Tracing side-chain replacements in an antibody Fv against an S1 motif domain

The target was the S1 motif domain of exoribonuclease 2 from Xenorhabdus bovienii.

Target sequence: DKTFSAEIVDITRGGLRIRLVDNGAIAFVPGSFLHAVRDELQCSQETGSVLIKGEAVHRLNDIINVRIEEVRMETRNIVARPV

Starting Fv, numbered sequentially along each chain: VH: QVQLTESGPGLVAPSQSLSITCTVSGFELTSYILHWVRQPPGKGLEWLVVITEKGEAAYNSALKSRLSISKDNSKSQVFLKMNSLQTDDTAMYYCARDIPFEYWGQGTTLTVSS VL: DIELTQSPATLSVTPGDSVSLSCRASQSVDMELHWYQQKSHESPRLLIKYVFFLASGIPSRFSGSGSGTDFTLSINSVETEDFGMYFCQQTFQNPFTFGGGTKLEIK

This is the structural model for those sequences.
Amino acid sequence: DKTFSAEIVDITRGGLRIRLVDNGAIAFVPGSFLHAVRDELQCSQETGSVLIKGEAVHRLNDIINVRIEEVRMETRNIVARPV
Amino acid sequence: QVQLTESGPGLVAPSQSLSITCTVSGFELTSYILHWVRQPPGKGLEWLVVITEKGEAAYNSALKSRLSISKDNSKSQVFLKMNSLQTDDTAMYYCARDIPFEYWGQGTTLTVSS
Amino acid sequence: DIELTQSPATLSVTPGDSVSLSCRASQSVDMELHWYQQKSHESPRLLIKYVFFLASGIPSRFSGSGSGTDFTLSINSVETEDFGMYFCQQTFQNPFTFGGGTKLEIK
């Protein structure tokens, strides 16, 4: 259950792309990990922000803490969850 | 050990209301989200509603006018209320935890028949 | 609502065959596509999460692929315990819809 620091490097309709600070690995945070009531979640690439009920909870270049949920080494796919 | 158990009335007449309960153990409802999903006999799965750890809910719009969800964190119970029952509400009703749905209860059968 | 269309509806095979099951979404669901197995008289069981990742305890003969709107569940060398129903599900937006299912049955 190790926690990693990561920088938000992209915000898309599907969630966040993050870069782990310690090793530079790229991971994905699905929108469903940000908020299960998806109608209340706005991931805006235009403004570089994630809003929940209109309140900004993340911005591009924020440093956040995550746990690694899934790793597929063959393709270097990593899924992470904010803590 | 994570466990989810559904319970309900089993048989209900048309036009009545029911409440089904998901009783959980092995985790706190304040830390996880739960869903209700139903499955008519011999048919596929229909997602009904999610309730978040904070008690926020999103409903399947096709059923929203007839459903409400609530929970009692101290009793480890989640409740689904459904009004205006019809025979096509006959189904197995499951509660499930997480996204994607890693943990499922065994389900409880609801039959709507006169 | 996002519709998920699974094909074929029924797939009849002999143990040892390799198979692929299709799930197509009516709009992009990004990586929020998951697969479940359901055997007769049982609750669904999560097989694959986020297109690619095996759920805990799932054998490596199962794999997933695809992106956006077109997704595939593959079973390499079907075993007898694999027969049953398979459902895809999206969690990109509410309602979190399921596909209609593919029945995998013995030939």
């Amino acid at each position: 259950d190790k926690t990693f620091s990561a920088e938000i490097v992209d915000i898309t309709r599907g969630g966040l792309r993050i870069r782990l600070v310690d090793n530079g690995a790229i991971a994905f945070v699905p929108g469903s990990f940000l908020h299960a009531v998806r109608d209340e979640l706005q991931c805006s690439q235009e403004t570089g922000s994630v809003l929940i009920k209109g309140e900004a909870v993340h911005r591009l270049n924020d440093i956040i803490n995550v746990r690694i949920e899934e790793v597929r080494m063959e393709t270097r796919n990593i899924v992470a969850r904010p803590v | 050990q994570v466990q989810l158990t559904e319970s309900g009335p089993g048989l209900v007449a048309p036009s009545q209301s029911l409440s089904i309960t998901c009783t959980v153990s092995g985790f706190e409802l304040t830390s996880y989200i739960l869903h209700w999903v139903r499955q008519p006999p011999g048919k596929g799965l229909e997602w009904l509603v999610v309730i978040t750890e904070k008690g926020e809910a999103a409903y399947n719009s096709a059923l929203k006018s007839r459903l409400s969800i609530s929970k009692d964190n101290s009793k480890s119970q989640v409740f689904l209320k459904m009004n205006s029952l019809q025979t096509d509400d006959t189904a197995m009703y499951y509660c499930a935890r997480d996204i994607p749905f890693e943990y499922w209860g065994q389900g409880t059968t609801l039959t709507v028949s006169s | 609502d996002i519709e998920l269309t699974q094909s074929p509806a029924t797939l009849s095979v002999t143990p040892g065959d390799s198979v692929s099951l299709s799930c197509r979404a009516s709009q992009s669901v990004d990586m929020e596509l998951h697969w479940y197995q359901q055997k007769s008289h049982e609750s669904p069981r999560l097989l694959i999460k986020y297109v690619f990742f095996l759920a805990s305890g799932i054998p490596s003969r199962f794999s997933g692929s695809g992106s956006g709107t077109d997704f595939t569940l593959s079973i390499n060398s079907v075993e007898t315990e694999d027969f049953g129903m398979y459902f895809c599900q999206q969690t990109f937006q509410n309602p979190f819809t399921f596909g209609g299912g593919t029945k995998l049955e013995i030939k």

All structures and binding effects described here were computed, and none was measured.

Step 1 made the replacement D30L in CDR-L1 of VL, where Asp30 had packed against target Gly14. Relative to the parent sequence, D30L was predicted to bind worse, and it was dropped. The leucine only grazed Gly14. A glycine offers little surface for a greasy side chain to cover, so the change may have given up a polar group for nothing in return.

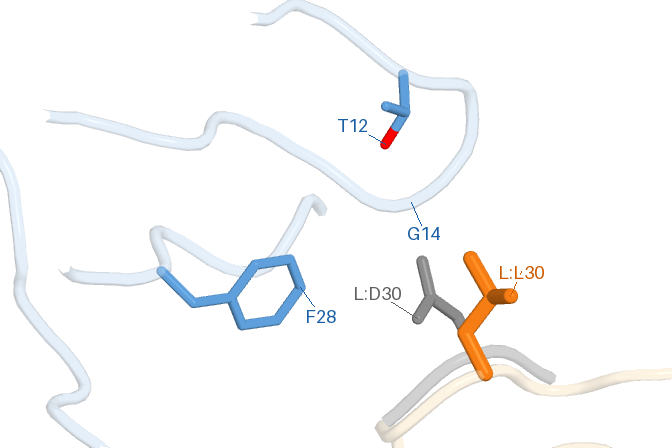
VL D30L near target Thr12, Gly14 and Phe28, with the old side chain in gray, the new one in orange and target residues in blue. Dashes in these pictures mark polar contacts in a single prediction; only those that persist from model to model count as bonds in the text.

Step 2 combined VH V50A in CDR-H2 with VL F96L in CDR-L3. Val50 had lain at the edge of contact with target Ala36, and Phe96 had packed on target Arg38. All told, the variant bound far more weakly in the prediction and was set aside. Neither new side chain held a steady contact. VH Ile33 settled onto target Ala36, but VH Ile99, VL Phe53 and VL Asn94 each lost an interaction. Shrinking two side chains together probably loosened the fit, although their shares could not be separated.

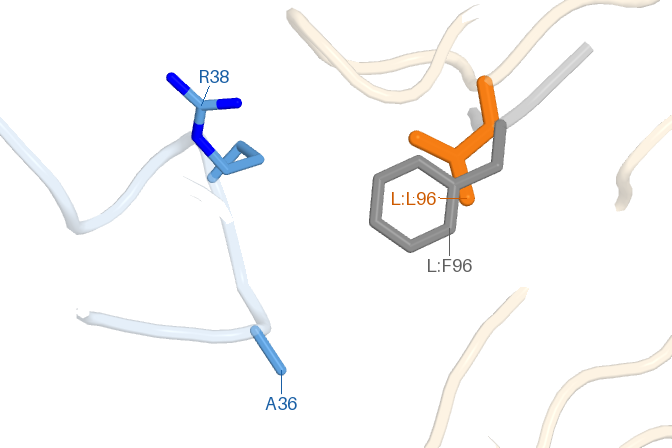
VL F96L with target Ala36 and Arg38.

Step 3 introduced VL F53D in CDR-L2. Phe53 had spread across target Glu70, Val71, Arg72, Asn77 and Val79. The result was a large decline in predicted binding, and the parent sequence stood. Asp53 formed a salt bridge with Arg72, but it sat near the like charge of Glu70 and no longer covered Val71, Asn77 or Val79. VL Lys49 also stopped packing on Glu70. One ion pair was apparently poor payment for a broad patch of buried surface.

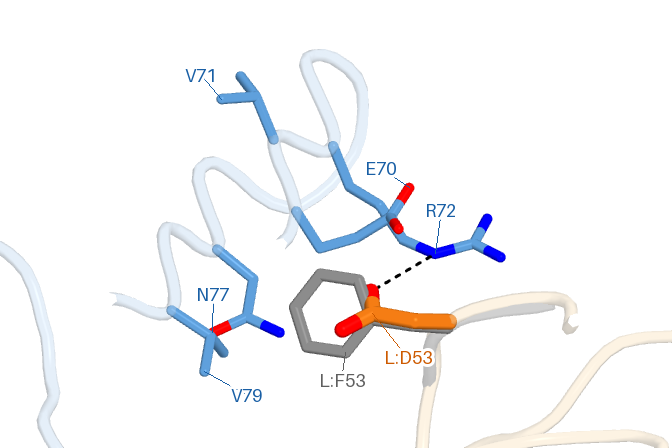
VL F53D with target Glu70, Val71, Arg72, Asn77 and Val79.

Step 4 paired VH E56L in CDR-H2 with VL F92Q in CDR-L3. Glu56 had formed a salt bridge with target Lys53 while lying close to the like-charged target Glu40. Phe92 had packed on target Arg13, and its backbone had hydrogen-bonded to target Arg38. Compared with the parent sequence, the pair was expected to bind worse and was not kept. Leu56 removed the charge conflict but also the salt bridge, and merely brushed its surroundings. Gln92 kept the backbone bond without the packing. Either loss could have contributed.

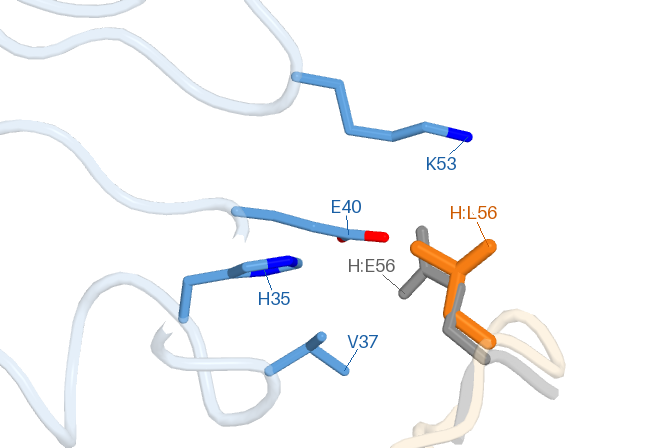
VH E56L with target His35, Val37, Glu40 and Lys53.

Step 5 tried VL F53Q, again exchanging the ring that lay on the target strands around Val71 and Val79. This variant bound the target more weakly in the model and was discarded. Gln53 packed only on target Glu70, and VL Lys49 lost both its packing and its salt bridge with that residue. The penalty was milder than with aspartate, perhaps because glutamine is neutral, but a flexible polar chain did not stand in for the ring.

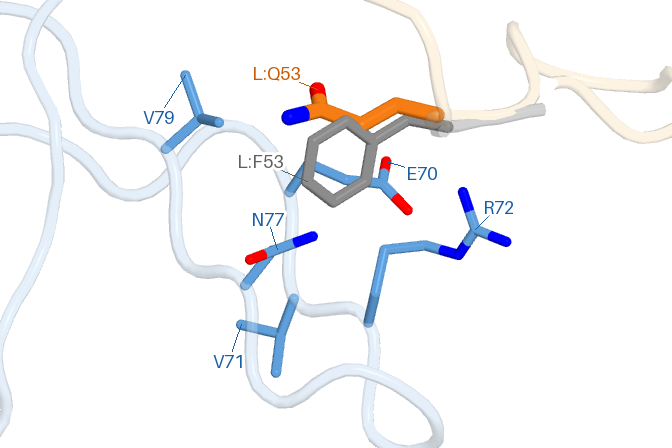
VL F53Q with target Glu70, Val71, Arg72, Asn77 and Val79.

Step 6 moved one position along CDR-L2 with VL F52E. Phe52 had packed on target Arg72 alone. The replacement brought an improvement in predicted binding, and the variant became the parent sequence. Glu52 still packed on Arg72 and now formed a salt bridge with it. It also packed on target Asn77 and hydrogen-bonded to both Asn77 and target Thr75. Unlike the acid at position 53, this one likely paid off because it reached polar partners while the neighboring ring stayed in place.

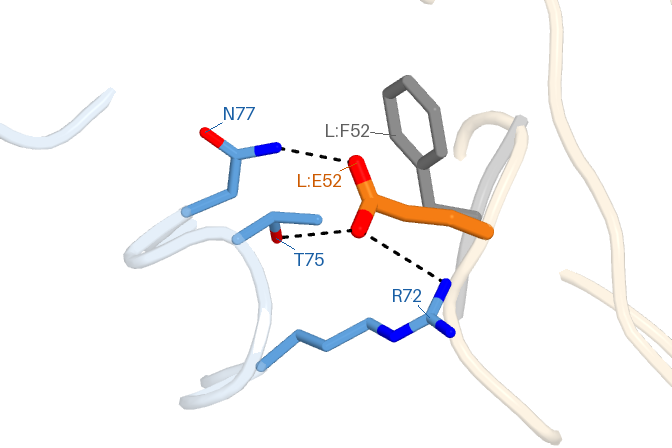
VL F52E with target Arg72, Thr75 and Asn77.

Step 7 made three VL replacements, F53M, F92W and F96T. The outgoing phenylalanines had packed, respectively, on the target strand patch, on target Arg13 and on target Arg38. Against the new parent sequence, the variant was predicted to bind far worse and was abandoned. It could not be placed on the target with confidence, so there were no reliable contacts to read. Disturbing three packing sites at once may have been too much, but no single replacement could be blamed.

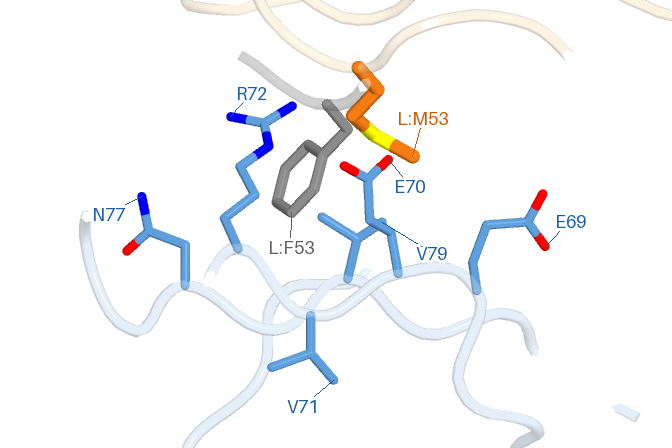
VL F53M with target Glu70, Val71, Arg72, Asn77 and Val79.

Step 8 joined VH T52S in CDR-H2 to VL F53Y. Thr52 had lightly touched target Ala36 and Val37, while Phe53 still covered its strand patch. Overall, modelled binding was far weaker, and neither replacement was retained. Ser52 made no lasting contact. Tyr53 kept most of the packing and hydrogen-bonded to the backbone of target Asn77, but VL Glu52 lost its bond to target Thr75. VL Asn94 traded its backbone partner at target Ala36 for Asp39, and VH Ile33 gained packing on Ala36. The added hydroxyl or the lost methyl may have shifted the fit, though the contacts did not explain so large a drop.

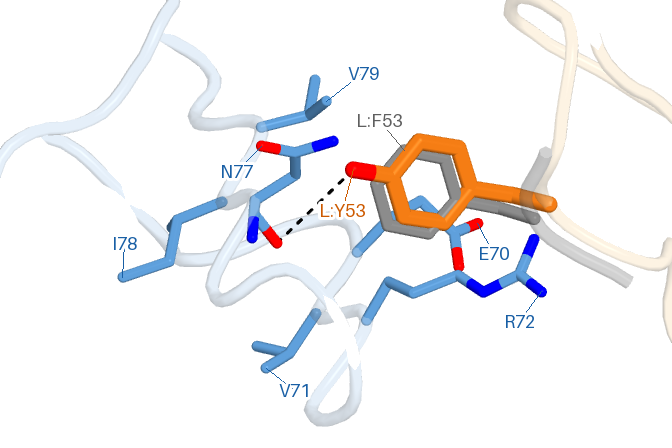
VL F53Y with target Glu70, Val71, Arg72, Asn77 and Val79.

Step 9 introduced VH I33L in CDR-H1 and VL Q93D in CDR-L3. Ile33 had scarcely reached target Ala36, and Gln93 had hydrogen-bonded to target Arg13. Together they gave a gain in predicted binding, and both entered the parent sequence. Leu33 packed on Ala36, and Asp93 formed a salt bridge with Arg13. Packing also appeared between VH Glu56 and target Lys53, VL Glu52 and target Thr75, and VL Phe92 and target Gly14, while VL Phe96 slipped off target Arg38. Leucine's different branching and the new charge pair were both plausible reasons, and neither was tested alone.

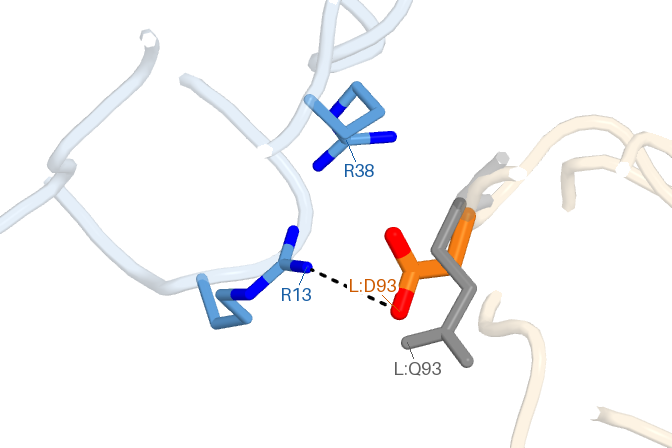
VL Q93D with target Arg13 and Arg38.

Step 10 changed all three VL loops with E32L, Y50H and F92Y. Glu32 had packed on target Pro30 and hydrogen-bonded to Ser32 and to the backbone of Gly31 and Ser32. Tyr50 had packed on target Pro30, Phe33 and Val79. Phe92 had packed on target Arg13 and Gly14, with its backbone bonded to Arg38. Relative to the parent sequence, the variant was expected to bind better, and all three replacements were carried forward.

Leu32 gave up the hydrogen bonds and packed on target Gly14, Phe28 and Pro30. His50 kept Pro30 and Phe33 but not Val79, and Tyr92 preserved its predecessor's contacts. VL Phe96 returned to target Arg38, while VH Val50, VH Glu56 and VL Glu52 each lost a packing contact. Burying a carboxylate is costly, so leucine may have suited this largely nonpolar surface better, but the credit belonged to the three replacements as a group.

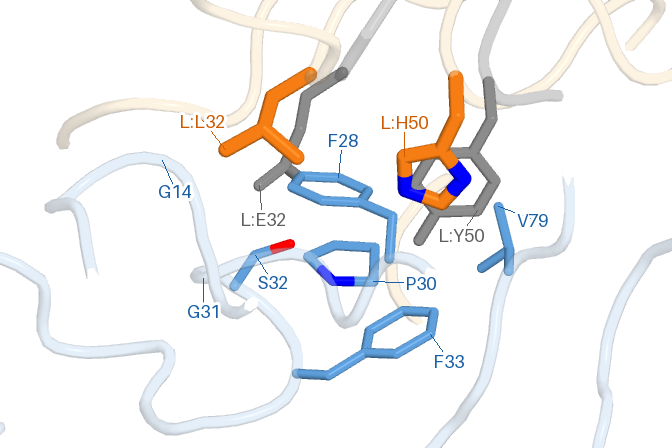
VL E32L and Y50H with target Gly14, Phe28, Pro30, Gly31, Ser32, Phe33 and Val79.

Step 11 tested VL K49N and VL Y92N. Lys49, a framework residue, had packed on target Glu70 and formed a salt bridge with it, and Tyr92 had lain on target Arg13 and Gly14. The variant bound far more weakly by computation and was rejected. No trustworthy bound arrangement emerged. Asparagine offers neither lysine's charge and reach nor tyrosine's flat face, so both sites may have suffered.

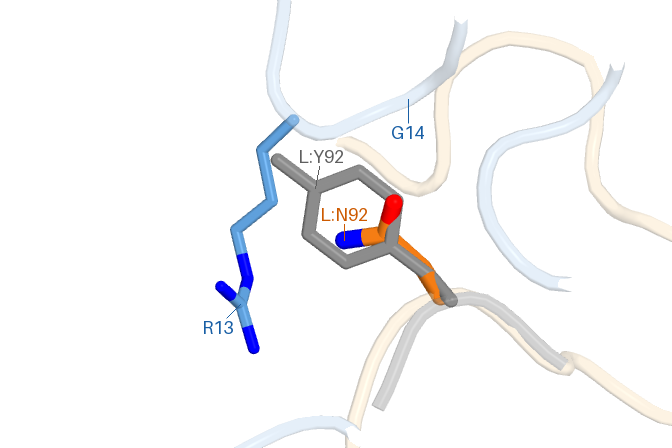
VL Y92N near target Arg13 and Gly14, with the variant laid onto the pose of the parent sequence.

Step 12 combined VH E56D with VL Y92H. Glu56 had been paired with target Lys53 near Glu40, and Tyr92 had packed on target Arg13 and Gly14 and bonded to Arg38 through its backbone. There was essentially no shift in predicted binding, so the parent sequence was left unchanged. Asp56 kept both the salt bridge and the nearby like charge. His92 kept the backbone bond but lost the packing. Unless the two effects cancelled, this suggested that a shorter acid sufficed and that the packing at position 92 was dispensable.

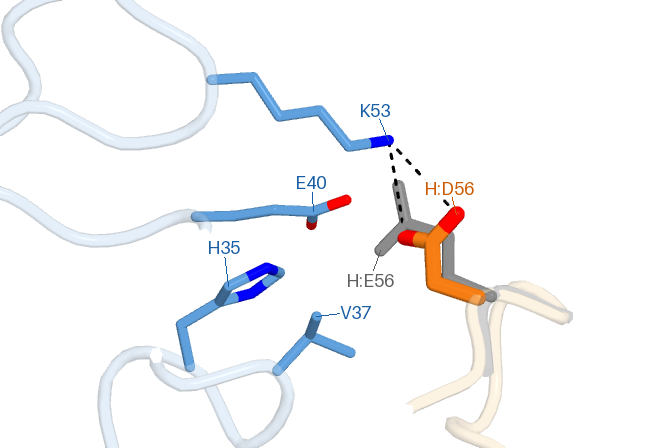
VH E56D with target His35, Val37, Glu40 and Lys53.

Step 13 made VH L33H and VL D30T. Leu33 had rested on target Ala36, and Asp30 on target Gly14. Compared with the parent sequence, the variant was predicted to bind far worse and went no further. Its position on the target was too uncertain to interpret. A polar ring may have fitted poorly against alanine's methyl group, or the loss of Asp30 may have mattered, as in step 1.

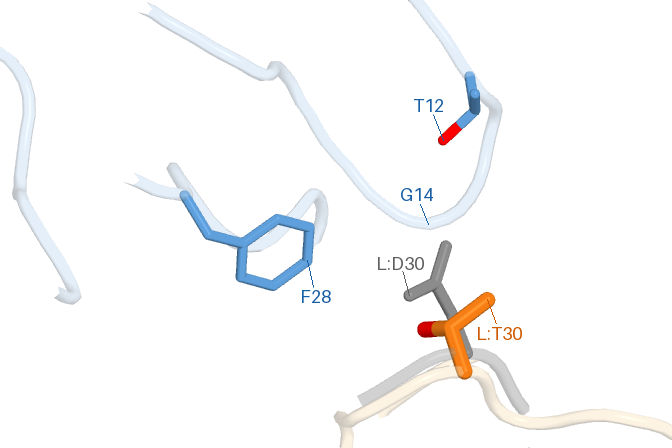
VL D30T with target Thr12, Gly14 and Phe28.

Step 14 made the single replacement VL F53A, reducing the side chain that covered target Glu70, Val71, Arg72, Asn77 and Val79 to a methyl group. The variant bound far more weakly in the model and was not adopted. No dependable pose was found. Because alanine adds neither charge nor bulk, this was the clearest sign that the ring itself helped anchor the complex.

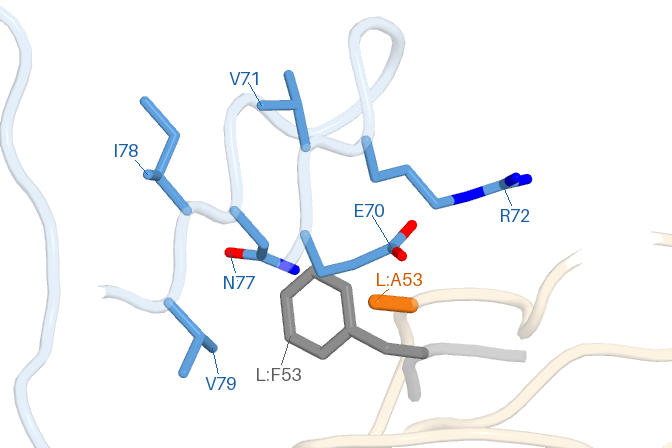
VL F53A with target Glu70, Val71, Arg72, Asn77 and Val79.

Step 15 paired VH L33F with VL L54V in CDR-L2. Leu33 had packed on target Ala36, and Leu54 had only skimmed target Glu70. What followed was a steep decline in predicted binding, and the parent sequence was kept. Both new residues made the same contacts as the old ones, which left the result unexplained. Crowding by the larger ring or a change in the support of CDR-L2 was possible.

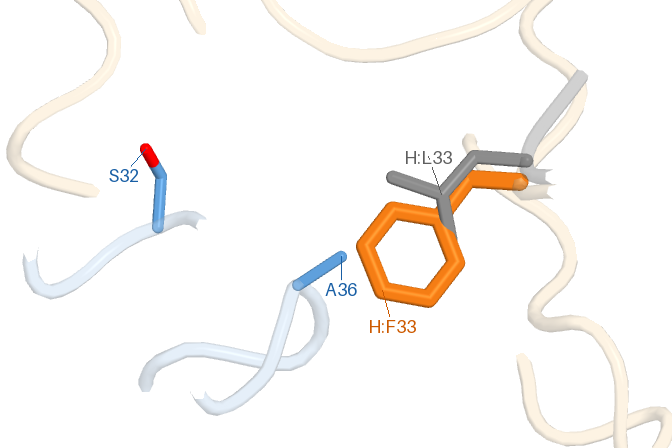
VH L33F with target Ser32 and Ala36.

Step 16 tried VL D30S and VL N94K. Asp30 had packed on target Gly14. Asn94, in CDR-L3, had packed on target Arg38 and hydrogen-bonded to the backbone of Ala36 and Arg38. Relative to the parent sequence, the variant was expected to bind far worse and was dropped. The model gave no reliable placement. Lysine would put a long, positive side chain beside Arg38 where a short amide had fitted, although the change at position 30 could also have contributed.

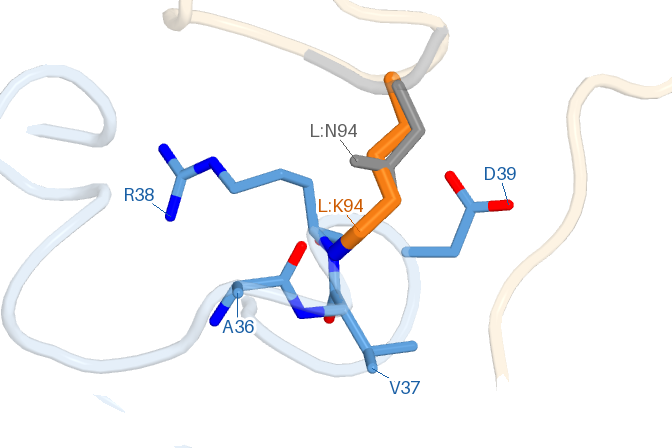
VL N94K near target Ala36, Val37, Arg38 and Asp39, with the variant laid onto the pose of the parent sequence.

The best design overall came from step 10 and carried VH I33L with VL E32L, Y50H, F52E, F92Y and Q93D. It was predicted to bind far better than the starting Fv, and its interface was modelled with confidence.

Final sequence: VH: QVQLTESGPGLVAPSQSLSITCTVSGFELTSYLLHWVRQPPGKGLEWLVVITEKGEAAYNSALKSRLSISKDNSKSQVFLKMNSLQTDDTAMYYCARDIPFEYWGQGTTLTVSS VL: DIELTQSPATLSVTPGDSVSLSCRASQSVDMLLHWYQQKSHESPRLLIKHVEFLASGIPSRFSGSGSGTDFTLSINSVETEDFGMYFCQQTYDNPFTFGGGTKLEIK

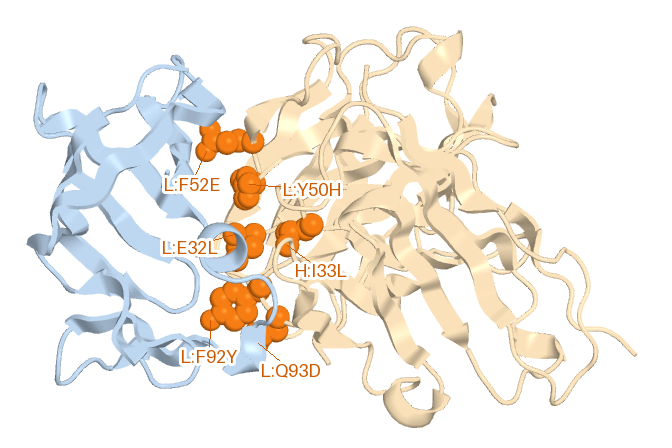
The final complex, with the target in pale blue, the Fv in pale orange and the side chains that differ from the start as orange spheres.

Against this target, the predictions favored an interface carried mainly by VL. The firmest preferences came from single replacements: phenylalanine at VL 53 over the target strand patch around Val71 and Val79, glutamate at VL 52 facing target Arg72, Thr75 and Asn77, and aspartate over leucine at VL 30. Combined replacements supported leucine at VL 32 on target Phe28 and Pro30, histidine at VL 50 on target Pro30 and Phe33, aspartate at VL 93 against target Arg13, and leucine at VH 33 on target Ala36. The best design also kept VL Lys49 paired with target Glu70, an acid at VH 56 paired with target Lys53, and VL Asn94 and Phe96 around target Arg38. VL 92 bonded to Arg38 through its backbone and appeared to accept phenylalanine, tyrosine or histidine.

The predictions argued most clearly against small or polar side chains at VL 53. More tentatively, since these came in combinations, they disfavored rings at VH 33, smaller residues at VL 96, lysine at VL 94, and removing the charge at VL 49 or VH 56. In general, they favored adding charges that met an opposite charge on the target without displacing broad nonpolar packing.